# Fitting a nanobody to ribosomal protein uL24

The target is uL24, a protein of the bacterial large ribosomal subunit, and the binder is a 122-residue nanobody. Every structure and change in binding described here is computed, not measured.

Target sequence: MARLKSGDTVEVISGAEKGKRGKVLNVDLGSGRVTVQGVNMVYKHLRKSQKHPQGGRIQLESGVDISNVMLIDPKDGKPTRVRMEIDGNGKKVRVSSRSGEPV

Starting nanobody: EVQLVESGGGVVQPGRSLRLSCAASGFTISKANMHWVRQAPGKGLEWIGNINKFDGTRYNPSLKSLVTISRDDSTNTLYLQMNSLRAEDTAIYYCARIEYGFGPDEAPIDSWGKGTLVTVSS

Predicted structure:
């Protein structure tokens, strides 16, 4: 559940953005969506004036479904599933299912 | 309360460089998605670029070679460096906090400065 955090490097594994990589900017657990740097760039209109939609557009990362991204294995650099393990201090640590390395 | 105060504007000759500052208070700019936007007389808003919390920058393609966005986290200040200024760069320059979009096609501006005027005059 808390598998993705802001700052994680992920790859998009399905959809129109498949193959793109970037850092996680924000995670919205309520909607199950995540924004990833450089991924799913959409134009938005600035809200300052309703009279000027065409001149006041910016590009922002829009959310993608959290199920469409995977963390990158630190050892081989490929997308990986993760599991939770307990370290020697009793704390949960997120590890790659591919290499067993912490992610 | 959140405040953004732009400074550094003024009258400059074409071909010169100018650095604008945006002093932020009430929040930490290193944790926000910060933007520069300008408005030329009689024109709509034009996006210049942004810097995200991981120092990732993006720029309006028409301005990319002319501008650089940076910040100083120790002074909570955002900067816009503009080079090779032209008369068409005359505008009011604003810094803004605009977060990532999850909703419809509008971008809500969380915070907006009062702007600083740059006049490029030969």
């Amino acid at each position: 559940m808390a598998r993705l955090k802001s700052g994680d490097t992920v790859e998009v594994i399905s959809g129109a953005e498949k193959g793109k990589r970037g850092k996680v900017l924000n995670v919205d657990l309520g909607s199950g969506r995540v924004t990833v740097q450089g991924v799913n760039m959409v134009y938005k209109h600035l809200r300052k004036s309703q009279k000027h939609p065409q001149g006041g557009r910016i590009q922002l990362e829009s959310g993608v479904d959290i199920s469409n991204v995977m963390l990158i294995d630190p050892k081989d650099g490929k997308p990986t599933r993760v599991r939770m393990e307990i370290d020697g201090n009793g704390k949960k640590v997120r590890v790659s299912s591919r290499s067993g390395e912490p992610v | 309360e959140v405040q953004l105060v732009e400074s550094g504007g003024g009258v400059v000759q074409p071909g010169r460089s100018l650095r604008l500052s945006c002093a932020a208070s009430g929040f930490t700019i290193s944790k926000a998605n910060m933007h520069w936007v300008r408005q030329a007389p009689g024109k709509g808003l034009e996006w210049i670029g942004n810097i995200n919390k991981f120092d990732g920058t993006r720029y309006n393609p028409s301005l990319k070679s002319l501008v650089t966005i940076s910040r100083d986290d120790s002074t909570n200040t955002l900067y816009l460096q503009m080079n090779s200024l032209r008369a068409e760069d005359t505008a009011i320059y604003y810094c803004a906090r605009i977060e990532y979009g999850f909703g419809p096609d509008e971008a809500p501006i969380d915070s907006w400065g009062k702007g600083t005027l740059v006049t490029v005059s030969s």

Residues are numbered sequentially along each chain, not by an antibody scheme.

The starting design uses two loops and part of its framework. In CDR2, Asn52 and Phe54 rest against target Leu25, while Arg58 forms a salt bridge with target Glu61. In CDR3, Tyr100 and Phe102 lie across the target's strands around Thr35, and the backbone further along pairs with that of target His45. The framework meets target Leu46, Lys48 and Ile58.

Each trial makes several substitutions in the best design so far, called the incumbent. They carry forward only if the variant is predicted to bind better.

## Trial 1: N52R/F54G/F102M

The computed verdict on N52R/F54G/F102M is detrimental. In the incumbent, Asn52 hydrogen-bonds to target Gln37, Phe54 covers target Gly7, Lys23 and Leu25, and Phe102 lies on target Asn26, Asp28, Arg33 and Thr35. The variant cannot be placed reliably, so the loss of two aromatic rings is only a possible explanation.

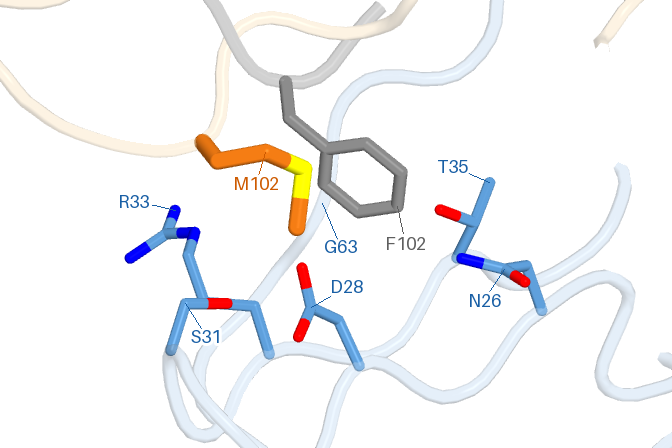
F102M near target Asp28, Arg33 and Thr35, with the old side chain gray, the new one orange and target residues blue. Only one of the repeated predictions is pictured each time, with dashes for its possible hydrogen bonds; the text follows the consensus of the predictions, so the two can differ.

## Trial 2: K53L/R58L/A107D

With K53L/R58L/A107D, the nanobody is predicted to bind equally well. Leu53 gives up the hydrogen bond to target Ser6, Leu58 keeps target Met41 but loses the salt bridge, and Asp107 lets go of target His45 and Ile58. The binder shifts and gains packing on target Asn26, Leu46 and Leu60, which may compensate.

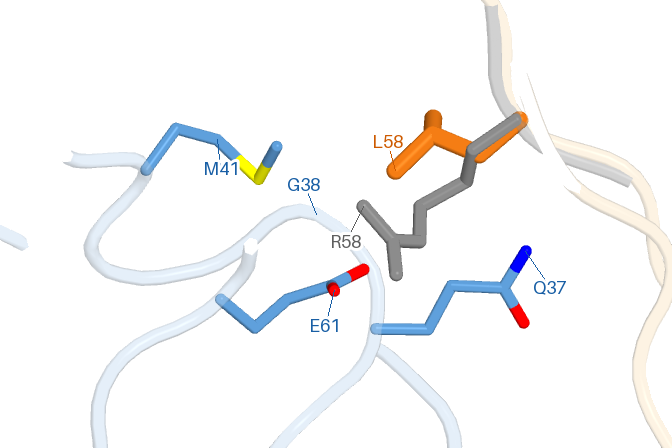
R58L near target Met41 and Glu61, with the old binder laid onto the new pose.

## Trial 3: K53Y/F102Q/D105N/P108Y

K53Y/F102Q/D105N/P108Y compromises predicted affinity. It replaces the Phe102 ring with a polar amide and alters the binder residues that meet target Ser6, His45 and Arg47. No dependable pose emerges to show which change matters.

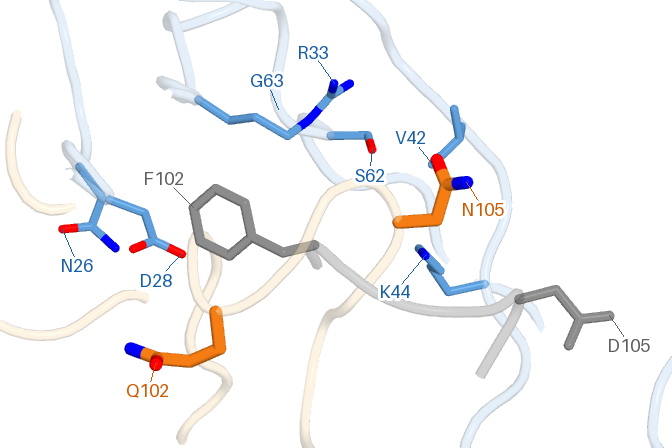
F102Q and D105N laid onto the earlier design's pose, near target Asp28, Arg33 and Lys44.

## Trial 4: K53T/F102E/I109Y

In the modelled complex, K53T/F102E/I109Y is an affinity-reducing change. The incumbent's Lys53 bonds to target Ser6, and its Ile109 touches target Leu46. Glutamate at binder position 102 could be repelled by target Asp28, but target Arg33 is also close, and the variant's placement is too uncertain to settle the matter.

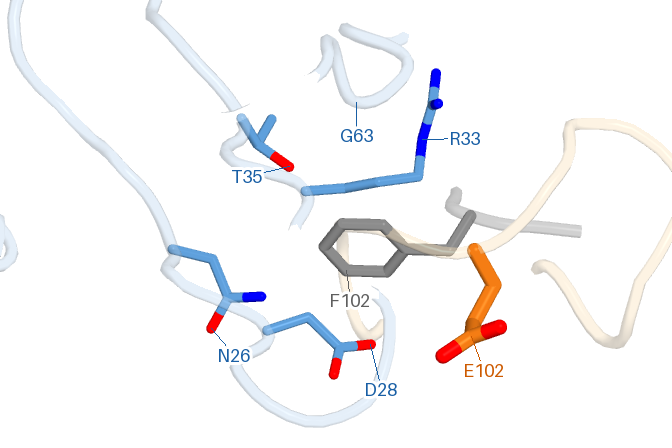
F102E beside target Asn26, Asp28, Arg33 and Thr35.

## Trial 5: R58K/Y100R/D105E

The R58K/Y100R/D105E mutant is expected to bind less avidly than the incumbent. Two substitutions preserve charge, whereas Y100R puts a flexible cation where a ring lay on target Leu25, Thr35 and Glu61. That makes it the natural suspect, though there is no trustworthy pose to confirm it.

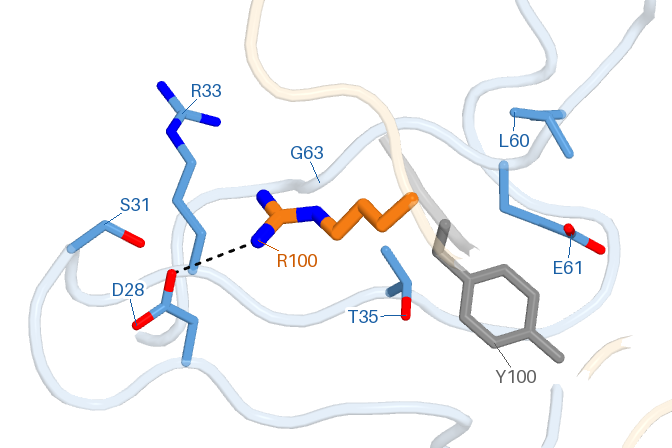
Y100R near target Thr35, Leu60 and Glu61.

## Trial 6: F54I/R58L/P108Y

By prediction, F54I/R58L/P108Y leaves the nanobody binding about as tightly. Ile54 keeps target Lys23 and Leu25 but not Gly7, Leu58 loses the salt bridge, and Tyr108 takes over proline's contact with target Arg47. Binder Lys53 and Tyr100 also lose some contact, perhaps offset by a new backbone hydrogen bond between binder Ala107 and target Arg47.

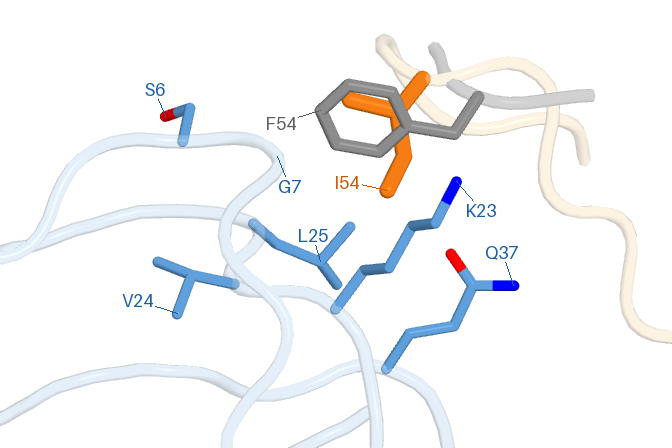
F54I beside target Gly7, Lys23 and Leu25.

## Trial 7: F54S/E99W/P104W

For F54S/E99W/P104W, the predicted effect is strongly detrimental. Serine offers little to cover the patch around target Leu25, and two bulky tryptophans enter CDR3 where Glu99 had no lasting contact and Pro104 only grazed target Lys44. Lost packing and a distorted loop are both plausible, but the variant has no clear placement.

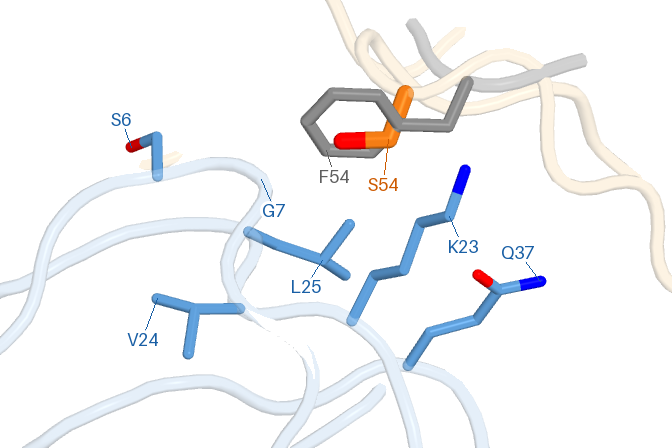
F54S beside target Gly7, Lys23 and Leu25.

## Trial 8: Y100A/F102P/P104F

If Y100A/F102P/P104F is made, the nanobody is expected to bind worse. Both binder rings that touch target Thr35 disappear, and moving a proline from position 104 to 102 changes where the loop is stiff. Either could matter, as the new contacts cannot be resolved.

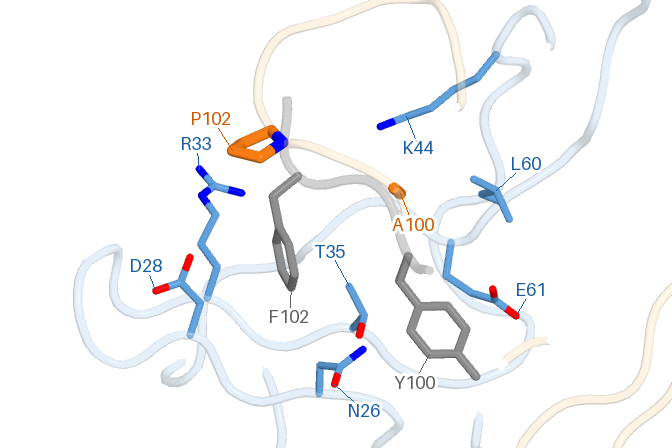
F102P and Y100A near target Arg33, Thr35 and Glu61.

## Trial 9: I98W/E99Y/F102Y

I98W/E99Y/F102Y lowers computed affinity. All three side chains grow, including binder Ile98, which sits against target Ile58. Tryptophan may be too large for that aliphatic contact, though crowding remains a guess without a reliable pose.

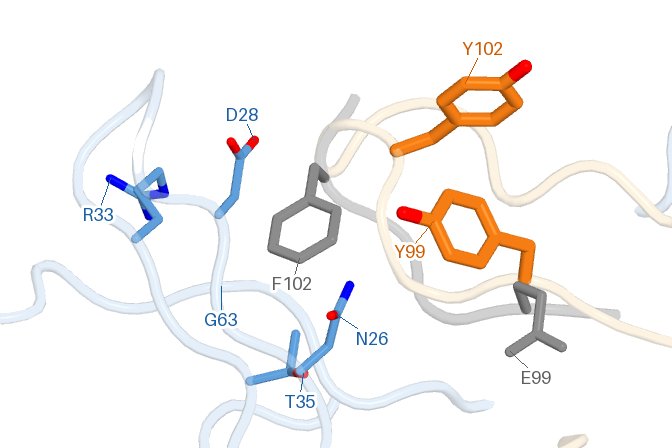
F102Y and E99Y laid onto the earlier design's pose, with target Asp28, Arg33 and Thr35.

## Trial 10: K53L/G101P/F102G

K53L/G101P/F102G is modelled as an affinity-neutral change. Leu53 loses the bond to target Ser6, and Gly102 keeps none of the ring's packing. However, Pro101 settles against target Lys44 and Leu60, where glycine only skimmed the lysine. The Phe102 ring therefore seems dispensable, at least in this company.

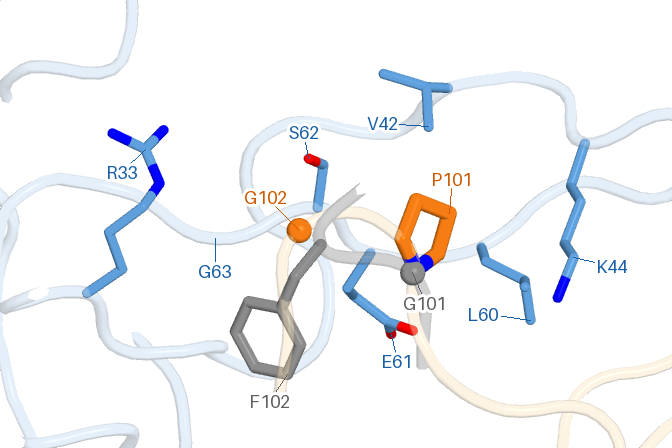
F102G and G101P near target Arg33, Lys44 and Leu60.

## Trial 11: F102L/G103Y/E106D/A107D

The F102L/G103Y/E106D/A107D mutant is predicted to bind much as the incumbent does. Leu102 touches target Asp28, and its backbone hydrogen-bonds to target Arg33 and Gly63. Tyr103 leans on that arginine and bonds to target Ser62. Further along, Asp106 swaps a salt bridge with target Arg47 for a backbone bond to target Lys44, and Asp107 loses target His45 and Ile58. Gains and losses appear to cancel.

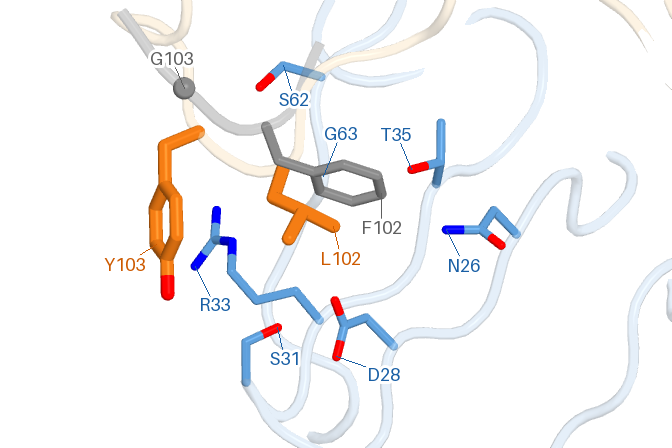
F102L and G103Y near target Asp28, Arg33, Ser62 and Gly63.

## Trial 12: K53L/G101V/E106D

K53L/G101V/E106D leaves predicted binding about as tight as before. The hydrogen bond to target Ser6 and the salt bridge to target Arg47 both go, while Val101 merely brushes target Gly63. Those polar links may be worth little, as is common when water competes for them.

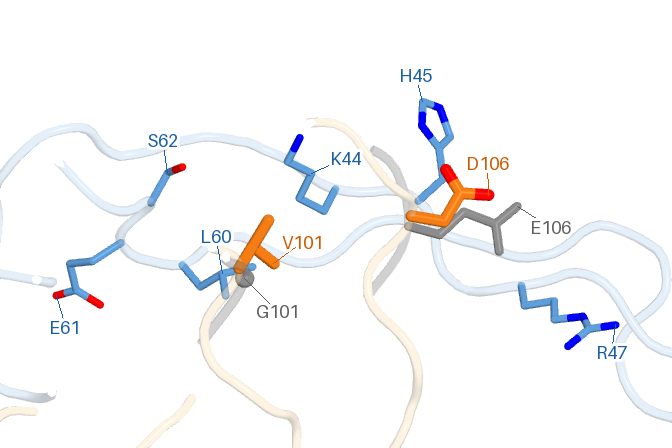
G101V and E106D with target Lys44, Arg47 and Leu60.

## Trial 13: F54W/R58Q/F102M

The prediction for F54W/R58Q/F102M is unfavorable. Trp54 brings a larger ring to the patch around target Leu25, Gln58 puts a neutral polar group by target Met41, and Met102 replaces a flat ring with a flexible chain. The complex is too uncertain to apportion blame.

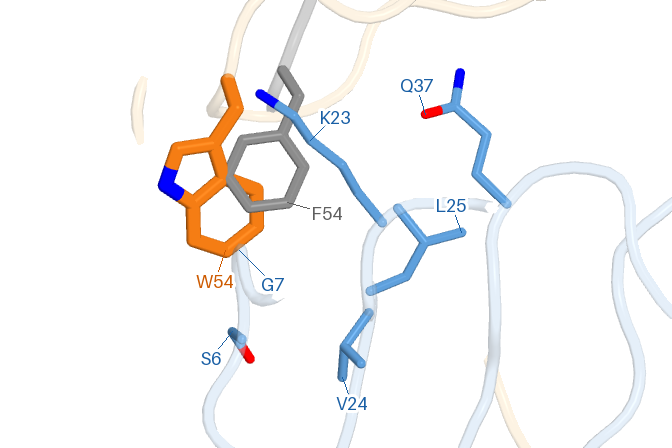
F54W beside target Gly7, Lys23 and Leu25.

## Trial 14: F54L/R58M/G101P

With F54L/R58M/G101P, the nanobody is predicted to bind better, and this variant replaces the starting design as incumbent. Leu54 preserves the packing on target Gly7, Lys23 and Leu25. Met58 keeps target Met41 without the salt bridge, and binder Lys53 gains a hydrogen bond to target Asn26. Pro101 has no persistent contact here but may stiffen CDR3. The contacts alone do not clearly explain the gain.

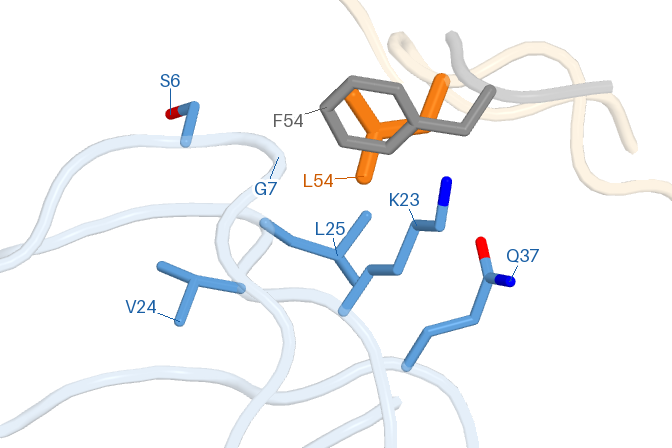
F54L beside target Gly7, Lys23 and Leu25.

## Trial 15: K53L/F102L/G103R

K53L/F102L/G103R boosts predicted affinity and is carried forward. Leu53 sheds lysine's hydrogen bonds but stays on target Leu25. Leu102 covers less than phenylalanine did, keeping target Asp28 and Arg33, yet its backbone now bonds to target Arg33 and Gly63, as in trial 11. The smaller side chain may let the main chain approach. Arg103 lies against target Arg33 despite their like charges; arginines can stack, but its own contribution is unknown.

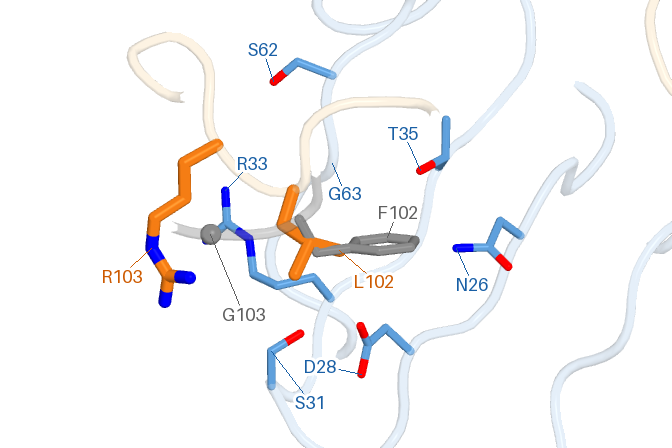
F102L and G103R near target Asp28, Arg33 and Gly63.

## Trial 16: I98W/L102Y/R103Q/D105K

I98W/L102Y/R103Q/D105K is computed to be a sharply affinity-reducing change. In the incumbent, Ile98 fits against target Ile58 and Leu60, Leu102 and Arg103 meet target Arg33, and Asp105 hardly reaches target Lys44. The variant finds no convincing pose. Trial 9 also combines Trp98 with Tyr102, suggesting that one or both fit poorly.

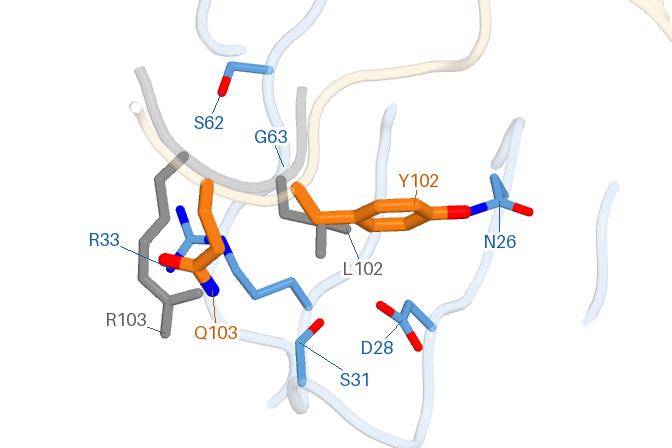
L102Y and R103Q near target Asp28, Arg33 and Ser62.

## Trial 17: H35V/L54N/M58T

The H35V/L54N/M58T mutant is expected to bind less avidly than the incumbent. Polar Asn54 retains target Lys23 but loses Gly7 and Leu25, while binder positions 35 and 58 make little contact before or after. The pose shifts: binder Leu102 and Arg103 reach target Lys44, and binder Pro101 loses target Leu60, Ser62 and Gly63. A weaker CDR2 anchor may be unsettling CDR3.

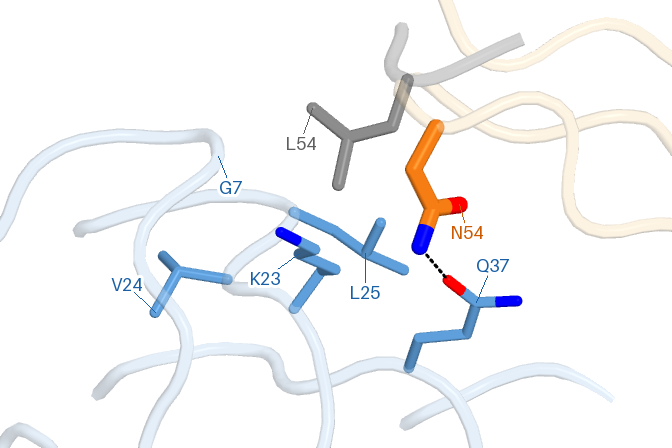
L54N beside target Gly7, Lys23 and Leu25.

## Trial 18: E106D/A107D/I109N/D110A

By prediction, E106D/A107D/I109N/D110A leaves the nanobody binding more tightly, making it the new incumbent. Asp106 keeps the backbone hydrogen bond that Glu106 now makes to target Lys44. The other three positions have no stable contact before or after, and binder Tyr94 loses its packing on target Lys48. These contacts do not explain the improvement, which might reflect loop shape.

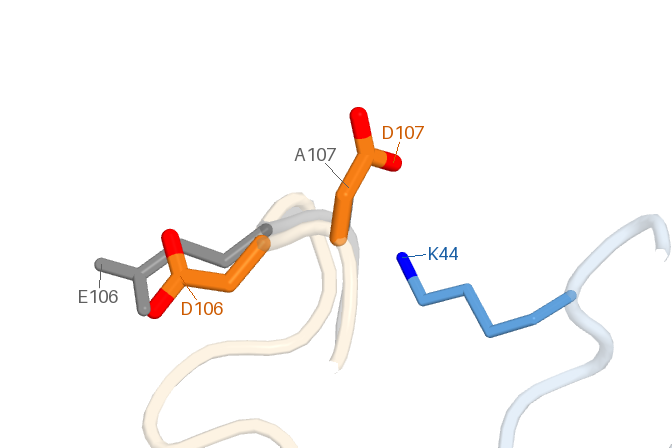
E106D and A107D with target Lys44.

## The resulting design

The trial 18 variant is the best overall, combining the substitutions of trials 14, 15 and 18. It is predicted to bind far better than the start, with moderate confidence in the modelled interface.

Final nanobody: EVQLVESGGGVVQPGRSLRLSCAASGFTISKANMHWVRQAPGKGLEWIGNINLLDGTMYNPSLKSLVTISRDDSTNTLYLQMNSLRAEDTAIYYCARIEYPLRPDDDPNASWGKGTLVTVSS

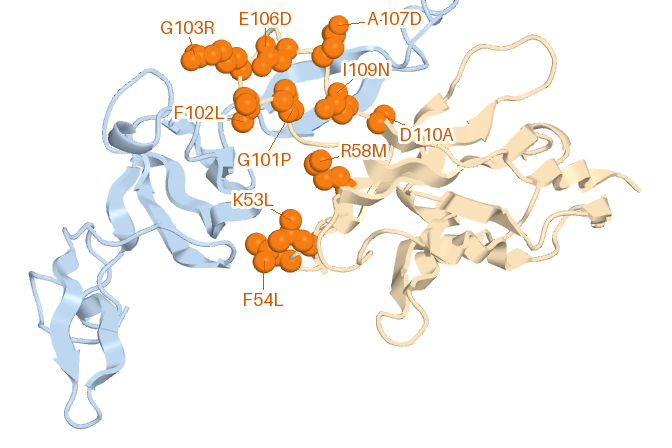
The whole final complex, with the target pale blue, the binder pale orange and side chains that differ from the start as orange spheres.

## What this target wants from a binder

No substitution is tested alone, so these preferences are inferred from combinations.

In CDR2, the predictions favor medium-sized nonpolar side chains: Leu53 and Leu54 around target Leu25, and Met58 on target Met41, with Asn52 retained to bond to target Gln37. Isoleucine is tolerated at binder position 54, whereas glycine, serine, asparagine and tryptophan appear there only in variants that fare worse.

In CDR3, they favor Ile98 against target Ile58 and Leu60, and Tyr100 across target Leu25, Thr35 and Glu61. Next comes a stretch where backbone fit seems central: Pro101, Leu102, Arg103, Pro104 and Asp106 use their main chain to bond with target Arg33, Lys44, Ser62 and Gly63. Binder Pro108 adds packing on target Lys44 and Leu60, while the framework's hydrophobic Val37, Leu45, Trp47 and Trp112 cover target Leu46 and Ile58.

The predictions argue against replacing binder Tyr100, putting large aromatics at positions 98, 99 or 104, or using glutamine, glutamate, methionine, proline or tyrosine at 102. The starting salt bridges appear expendable. What the predictions favor is well-sized nonpolar packing, with a CDR3 backbone close enough to hydrogen-bond to the target.